User: The target is a bacterial DUF4351 domain-containing protein, and the starting design is a 75-residue minibinder.

Target: MELEEMLGRKRQEEGRVQGRQEGRVELLTKLLRLKFGALDAETERRVQGADEVELDRWAERVLTAERLADVFA

Starting design: SIERILSRAKGFKKKIRRAVYRIPTGGISAATAISLALDAYGDAVADDDDDDDDDASASDEEAMDLLLEPLRRLL

Backbone model:
Amino acid sequence: MELEEMLGRKRQEEGRVQGRQEGRVELLTKLLRLKFGALDAETERRVQGADEVELDRWAERVLTAERLADVFA
Amino acid sequence: SIERILSRAKGFKKKIRRAVYRIPTGGISAATAISLALDAYGDAVADDDDDDDDDASASDEEAMDLLLEPLRRLL
């Protein structure tokens, strides 16, 4: 297998792991926009920096939160 | 047109439709449904085909709309 193909597979594997997390962040961001309207840049940055625990917690809270700040409380 | 969008999105949109199908319309909490949707969308993004032409974002937007529609009722 040529070196170029090996490097391409390594980058694809790393992109796949990041893509999954980024996809989950993207969906949560859209749910927040759906419920609360436009998000400020700080909120989008906060969601983009979330780990799996935060994503699960905030996704659950988006259902019950009355205000955007309540999602992150 | 639509056939071109469906052809390129068949892997991605198929994964999204399967995820939506796995979300029961009753018997589970809305929180569980959202968690399942997060997992399904993340998996679909991670497994997306790499041969998407100039319509890739149109296919992703359509798949997102298919996923968001049932969730909209829960919010």

Where is the site?

Reply: It lies on the target's helices, along the stretches from Q12 to K35 and from L55 to L63. All structures and outcomes here are computed, with nothing measured. Each round is compared with the parent, the best design so far, and replacements always refer to the binder.

User: The start has no reliable pose, so its helix 3 residue A31 and loop residue D49 have no defined contacts. What is the expected effect of A31R+D49E?

Reply: It is expected to enhance binding, and becomes the parent. Binder R31 rests against target E60 in a salt bridge, while binder E49 finds no consistent partner. The charge pair may anchor the complex, though the replacements are not separated here.

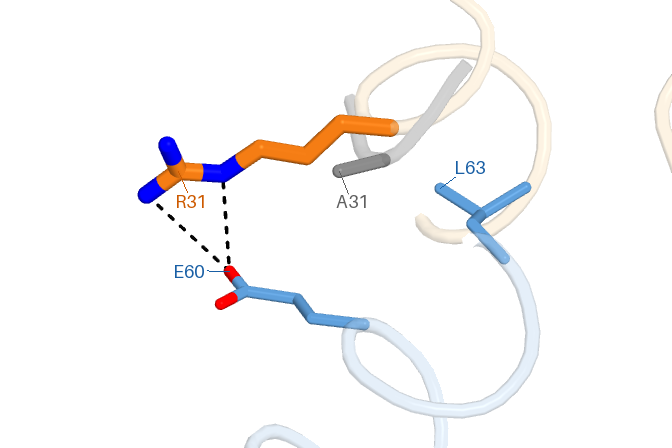
A31R beside target E60 and L63, with the old side chain gray, the new one orange and target residues blue. Only one of the repeated predictions is pictured each time, with dashes for its possible hydrogen bonds; the text follows the consensus of the predictions, so the two can differ.

User: V45, in binder helix 3, sits against target G23. Is predicted binding preserved, improved or reduced following V45S?

Reply: Greatly reduced, in the prediction, with no reliable pose left. Glycine leaves the target's backbone exposed, and valine probably covers it better than small, polar serine.

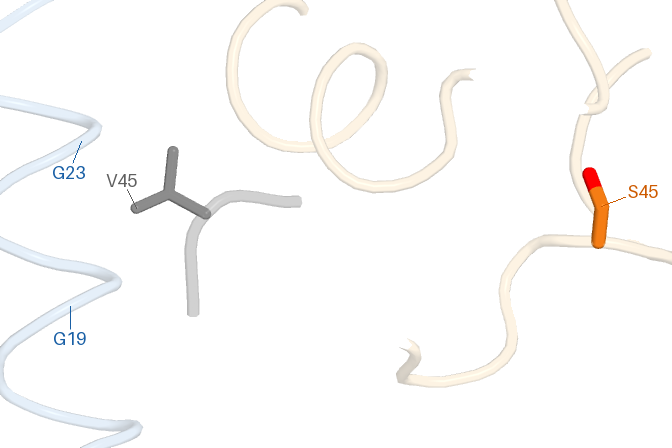
V45S overlaid on the parent's pose, near target G19 and G23.

User: G42, in the same helix, grazes target G19, R20, G23 and R24. How does G42H change predicted affinity?

Reply: It probably lowers it sharply. The model cannot place this binder with confidence, perhaps because the helices approach too closely to admit a ring.

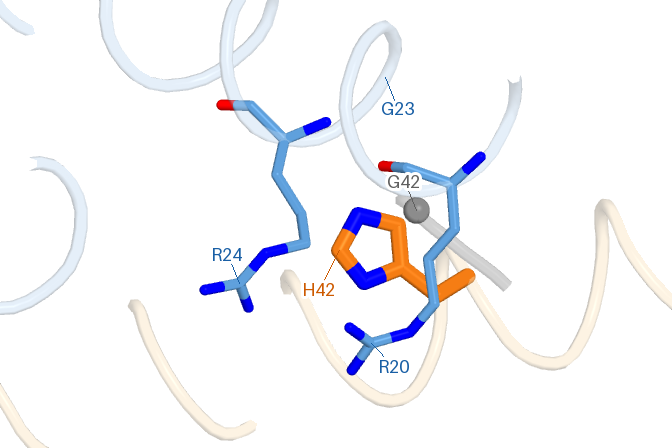
G42H overlaid on the parent's pose, near target R20, G23 and R24.

User: Binder R31 pairs with target E60. What is the expected outcome of R31L?

Reply: Probably diminished binding, and the pose becomes uncertain. Leucine cannot form a salt bridge, which suggests that arginine's charge helps hold the binder in place.

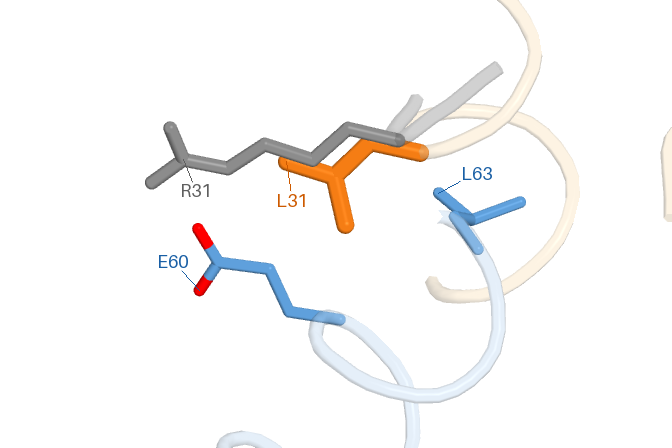
R31L near target E60 and L63.

User: Binder A46, in helix 3, contacts target R20, and binder R72, in helix 4, contacts target L34. Would A46Y+R72L be expected to raise or lower binding?

Reply: Lower it substantially, most likely. No dependable pose emerges. Tyrosine may crowd the space alanine occupies, but either replacement could be responsible.

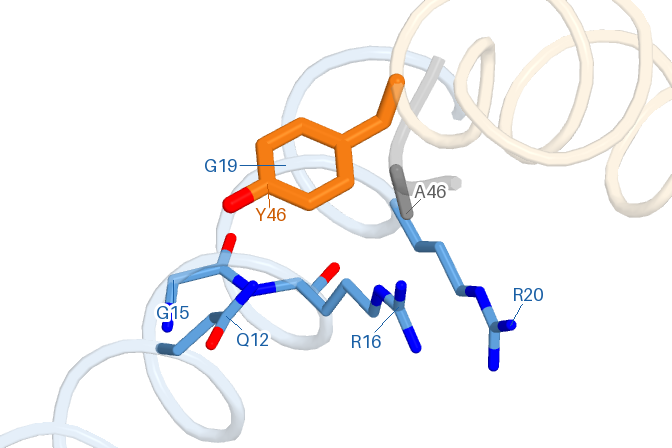
A46Y near target R16, G19 and R20.

User: The parent still has R72 against target L34. What is the expected effect of R72S alone?

Reply: It is expected to enhance binding greatly, and becomes the parent. Serine keeps the contact with target L34, while binder L75 loses its contact with target L63. A short, neutral residue may suit this spot beside a leucine and near target K35 better than a long, positive one, though the contacts alone do not explain the gain.

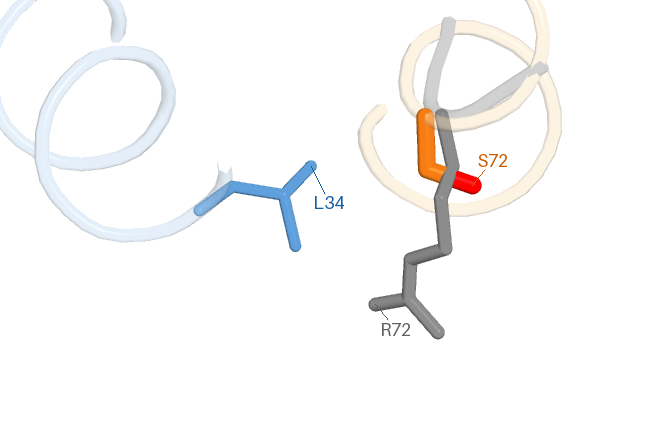
R72S beside target L34.

User: Binder G42 still lightly touches target G19, R20, G23 and R24. Is modelled binding preserved, improved or reduced following G42E?

Reply: Predicted binding is greatly reduced, without a settled pose. Glutamate could in principle pair with those arginines, yet it fares like histidine, so space probably matters more than charge here.

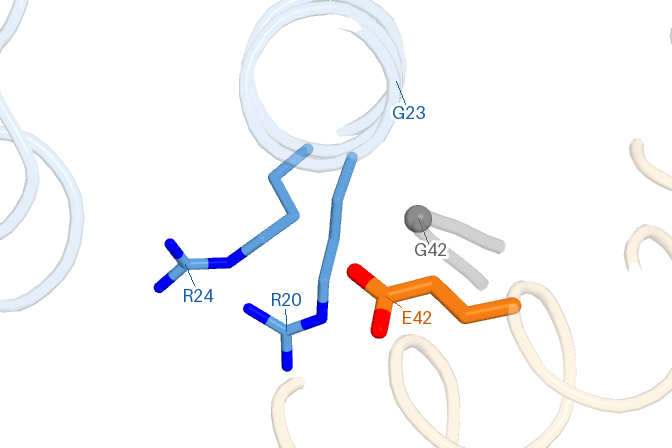
G42E overlaid on the parent's pose, near target R20, G23 and R24.

User: Binder R31 bridges to target E60, and binder A46 lies against target R20. How does R31K+A46Q change computed affinity?

Reply: It probably lowers it a great deal, leaving the placement uncertain. Lysine keeps the charge but lacks arginine's broad hydrogen-bonding group, and glutamine needs more room than alanine. Their effects cannot be told apart.

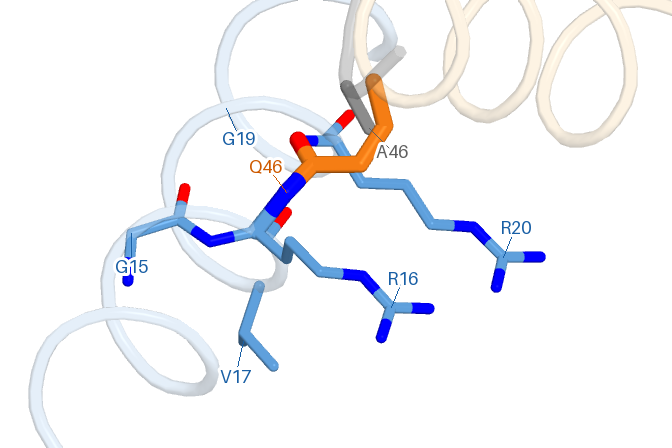
A46Q near target R16, G19 and R20.

User: Binder A46 touches target R20, while M64, in binder helix 4, lies across target E26, L27 and K30. What is the expected outcome of A46W+M64G?

Reply: Probably diminished binding. The tryptophan contacts target G19, R20, E22 and G23 and hydrogen-bonds to the G19 backbone, whereas the glycine only brushes target L27 and K30. Binder D39 and D65 gain salt bridges to target R24 and K30 respectively, and binder L38 reaches target L28. However, binder V45 loses target G23 and binder L68 loses target L27. The interface seems to shift, with new contacts failing to make up for lost packing.

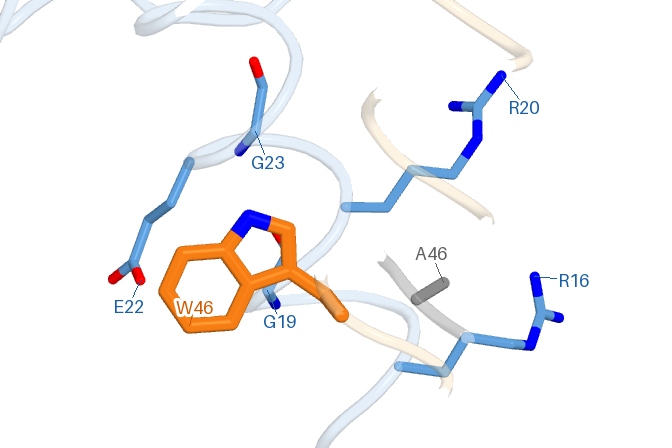
A46W near target G19, R20, E22 and G23.

User: L68, in binder helix 4, nestles against target L27 and K30. Would L68H be predicted to raise or lower binding?

Reply: Lower it steeply, most likely, and no convincing pose remains. A polar ring is probably a poor substitute for leucine against a leucine and the hydrocarbon stem of a lysine.

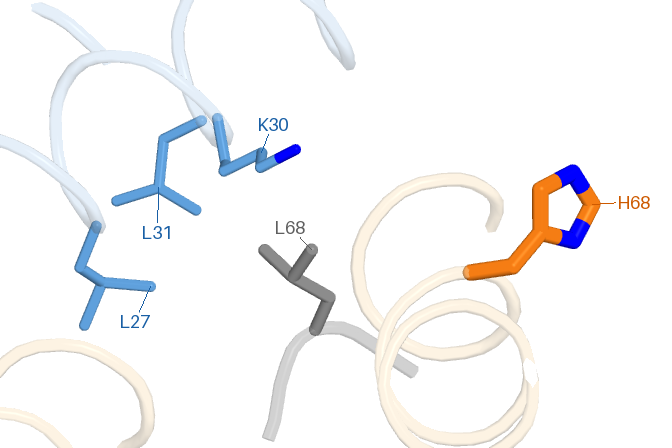
L68H overlaid on the parent's pose, near target L27, K30 and L31.

User: Y41, in binder helix 3, covers target G23, E26 and L27 and hydrogen-bonds to E26. Binder L74, in helix 4, grazes target L63. What is the expected effect of Y41F+L74G?

Reply: It is expected to diminish binding greatly, with no reliable pose. Phenylalanine lacks the hydroxyl for that hydrogen bond, and glycine may loosen helix 4. Either or both could matter.

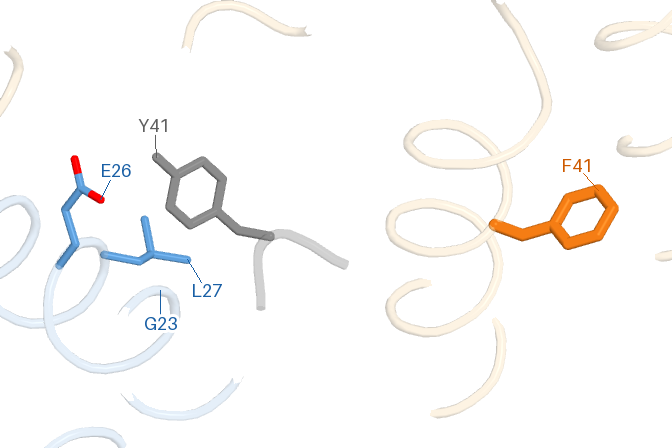
Y41F overlaid on the parent's pose, near target G23, E26 and L27.

User: D39, in binder helix 3, forms a salt bridge with target R20. Is predicted binding preserved, improved or reduced following D39E?

Reply: Greatly reduced, according to the model, which no longer settles on a pose. The charge is the same, so the extra carbon probably puts the carboxylate in a less suitable place.

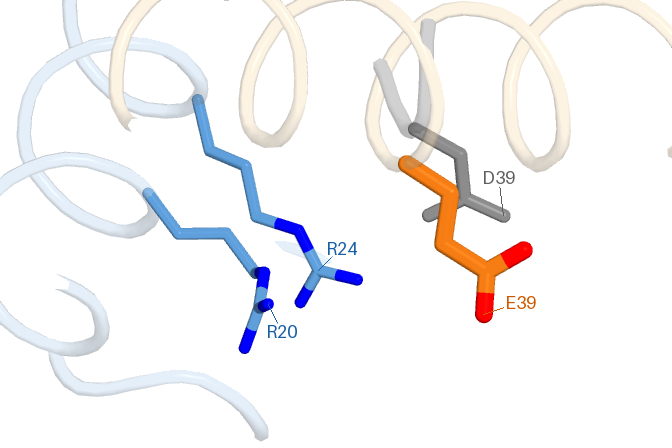
D39E near target R20 and R24.

User: D48, at the end of binder helix 3, has no consistent target contact. How does D48A change modelled affinity?

Reply: It probably lowers it sharply. Alanine also stays clear of the target, while binder I34 gains contact with target A59, binder D47 with target R16 through a salt bridge, and binder L75 with target L63. These contacts do not explain the decline.

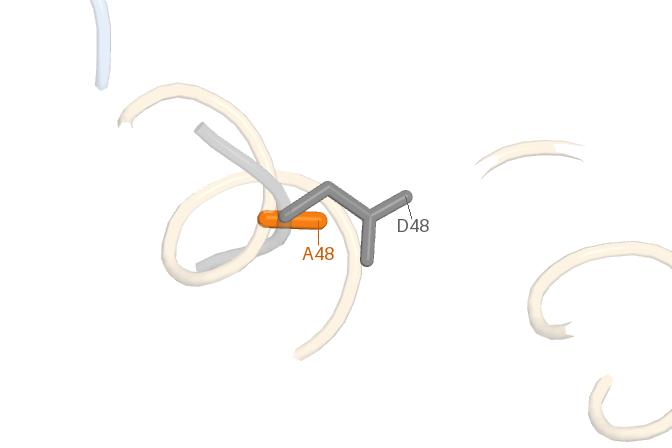
D48A, with no target residue close enough to draw.

User: Binder R31 pairs with target E60, and L38, also in helix 3, sits among target R24, L27 and L55. What is the expected outcome of R31A+L38Q?

Reply: Probably much diminished binding, with no trustworthy pose. The pair removes a salt bridge and puts a polar amide in a largely hydrophobic patch. Both plausibly hurt, in unknown proportions.

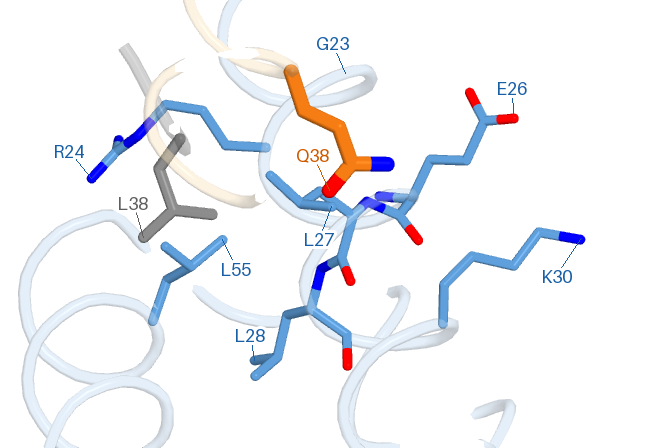
L38Q overlaid on the parent's pose, near target R24, L27 and L55.

User: Binder M64 spans target E26, L27 and K30. Would M64A by itself be expected to raise or lower binding?

Reply: Lower it considerably, most likely. Of the three, alanine keeps only target K30, although binder L75 regains target L63. Methionine's reach seems important. The earlier glycine variant falls less, but it also carries A46W, so the two are not directly comparable.

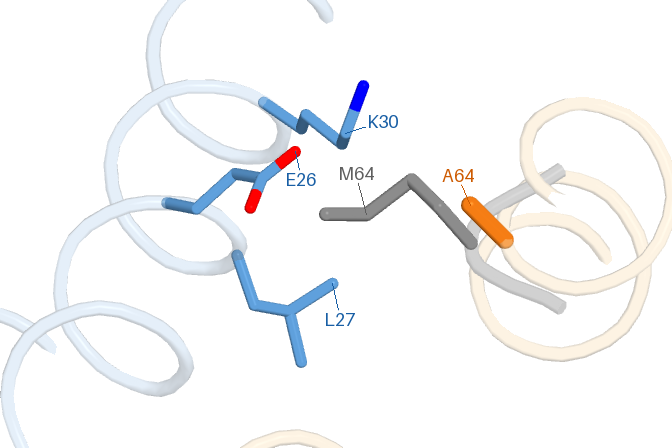
M64A near target E26, L27 and K30.

User: S59, in binder helix 4, makes no regular contact with the target. What is the expected effect of S59E?

Reply: It is expected to enhance binding, and becomes the parent. The glutamate has no steady partner either, but binder V45 now reaches target G19 and binder E49 meets target G15. The benefit is presumably indirect, perhaps through the start of helix 4 or overall charge.

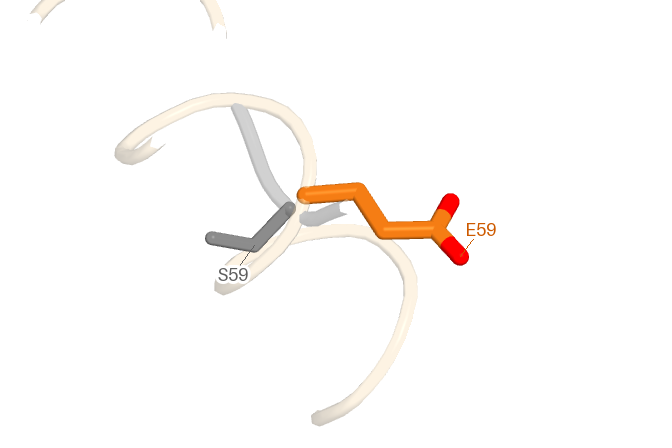
S59E, with no target residue near enough to show.

User: D50, in the binder's loop, just brushes target Q12. Is computed binding preserved, improved or reduced following D50E?

Reply: Roughly preserved, in the prediction, so the parent stays. Glutamate lightly touches target Q12 and R16, and such glancing contacts at the rim probably contribute little.

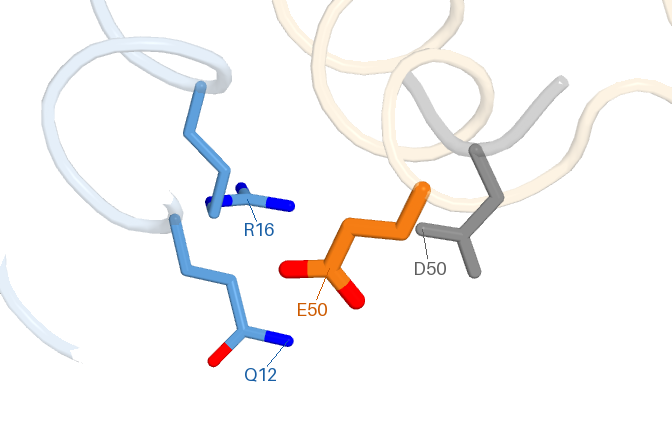
D50E near target Q12 and R16.

User: Binder M64 still rests on target E26, L27 and K30. How does M64R change predicted affinity?

Reply: It probably lowers it sharply. Arginine only skims target E26, and binder E49 loses target G15. Like alanine and glycine, it gives up close packing on target L27, so length alone seems insufficient without hydrophobic character.

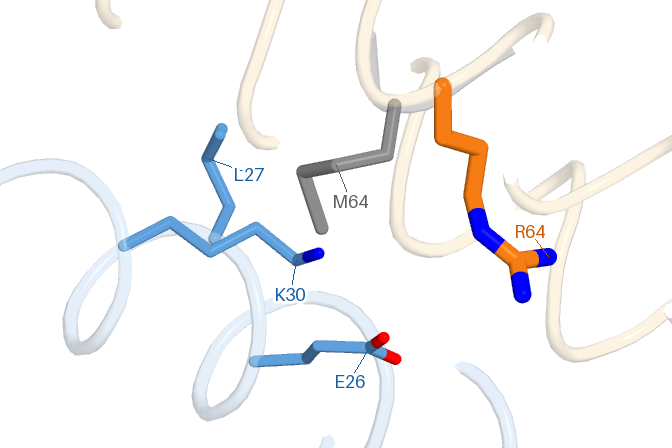
M64R near target E26, L27 and K30.

User: Which design is best overall?

Reply: The one carrying A31R+D49E+S59E+R72S. It has a confidently modelled interface and is predicted to bind far better than the start.

Final design: SIERILSRAKGFKKKIRRAVYRIPTGGISARTAISLALDAYGDAVADDEDDDDDDASAEDEEAMDLLLEPLSRLL

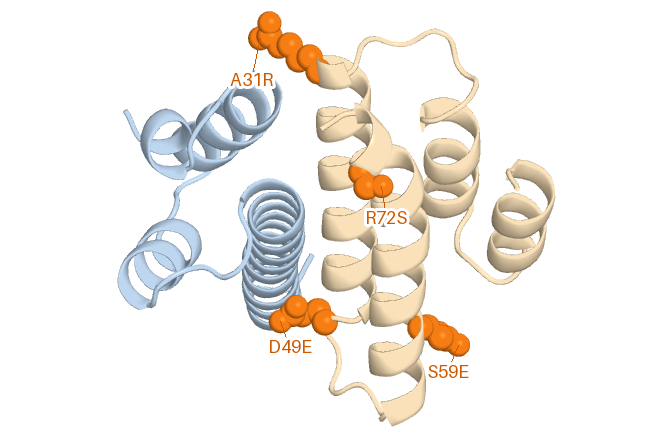
The final complex, with the target pale blue, the binder pale orange and side chains that differ from the start as orange spheres.

User: What does this target want from a binder?

Reply: The predictions favor a hydrophobic center built from binder helices 3 and 4. Binder L38, Y41, M64 and L68 surround target L27, with Y41 also hydrogen-bonding to target E26. Binder A30 and I34 cover target L63, while binder L68, L71 and L75 share the surface around target L31 and L34. Methionine at 64 and leucine at 68 are supported by single replacements, whereas positions 38 and 41 change only in pairs.

Along the target's glycine-rich face, the predictions favor a close fit, with glycine at binder position 42 and valine at 45. Alanine stays at 46, though larger residues appear there only alongside other replacements.

Complementary charges flank the center: binder R31 for target E60, binder D39 and D43 for target R20, and binder D47 for target R16. Serine is favored over arginine at binder position 72, and aspartate at 48 and glutamate at 59 are preferred despite lacking steady contacts. Position 50 accepts either acid.

The predictions argue against adding bulk at binder position 42, lengthening D39, removing the charge at 31, shortening M64, or putting polar side chains at 45, 64 or 68.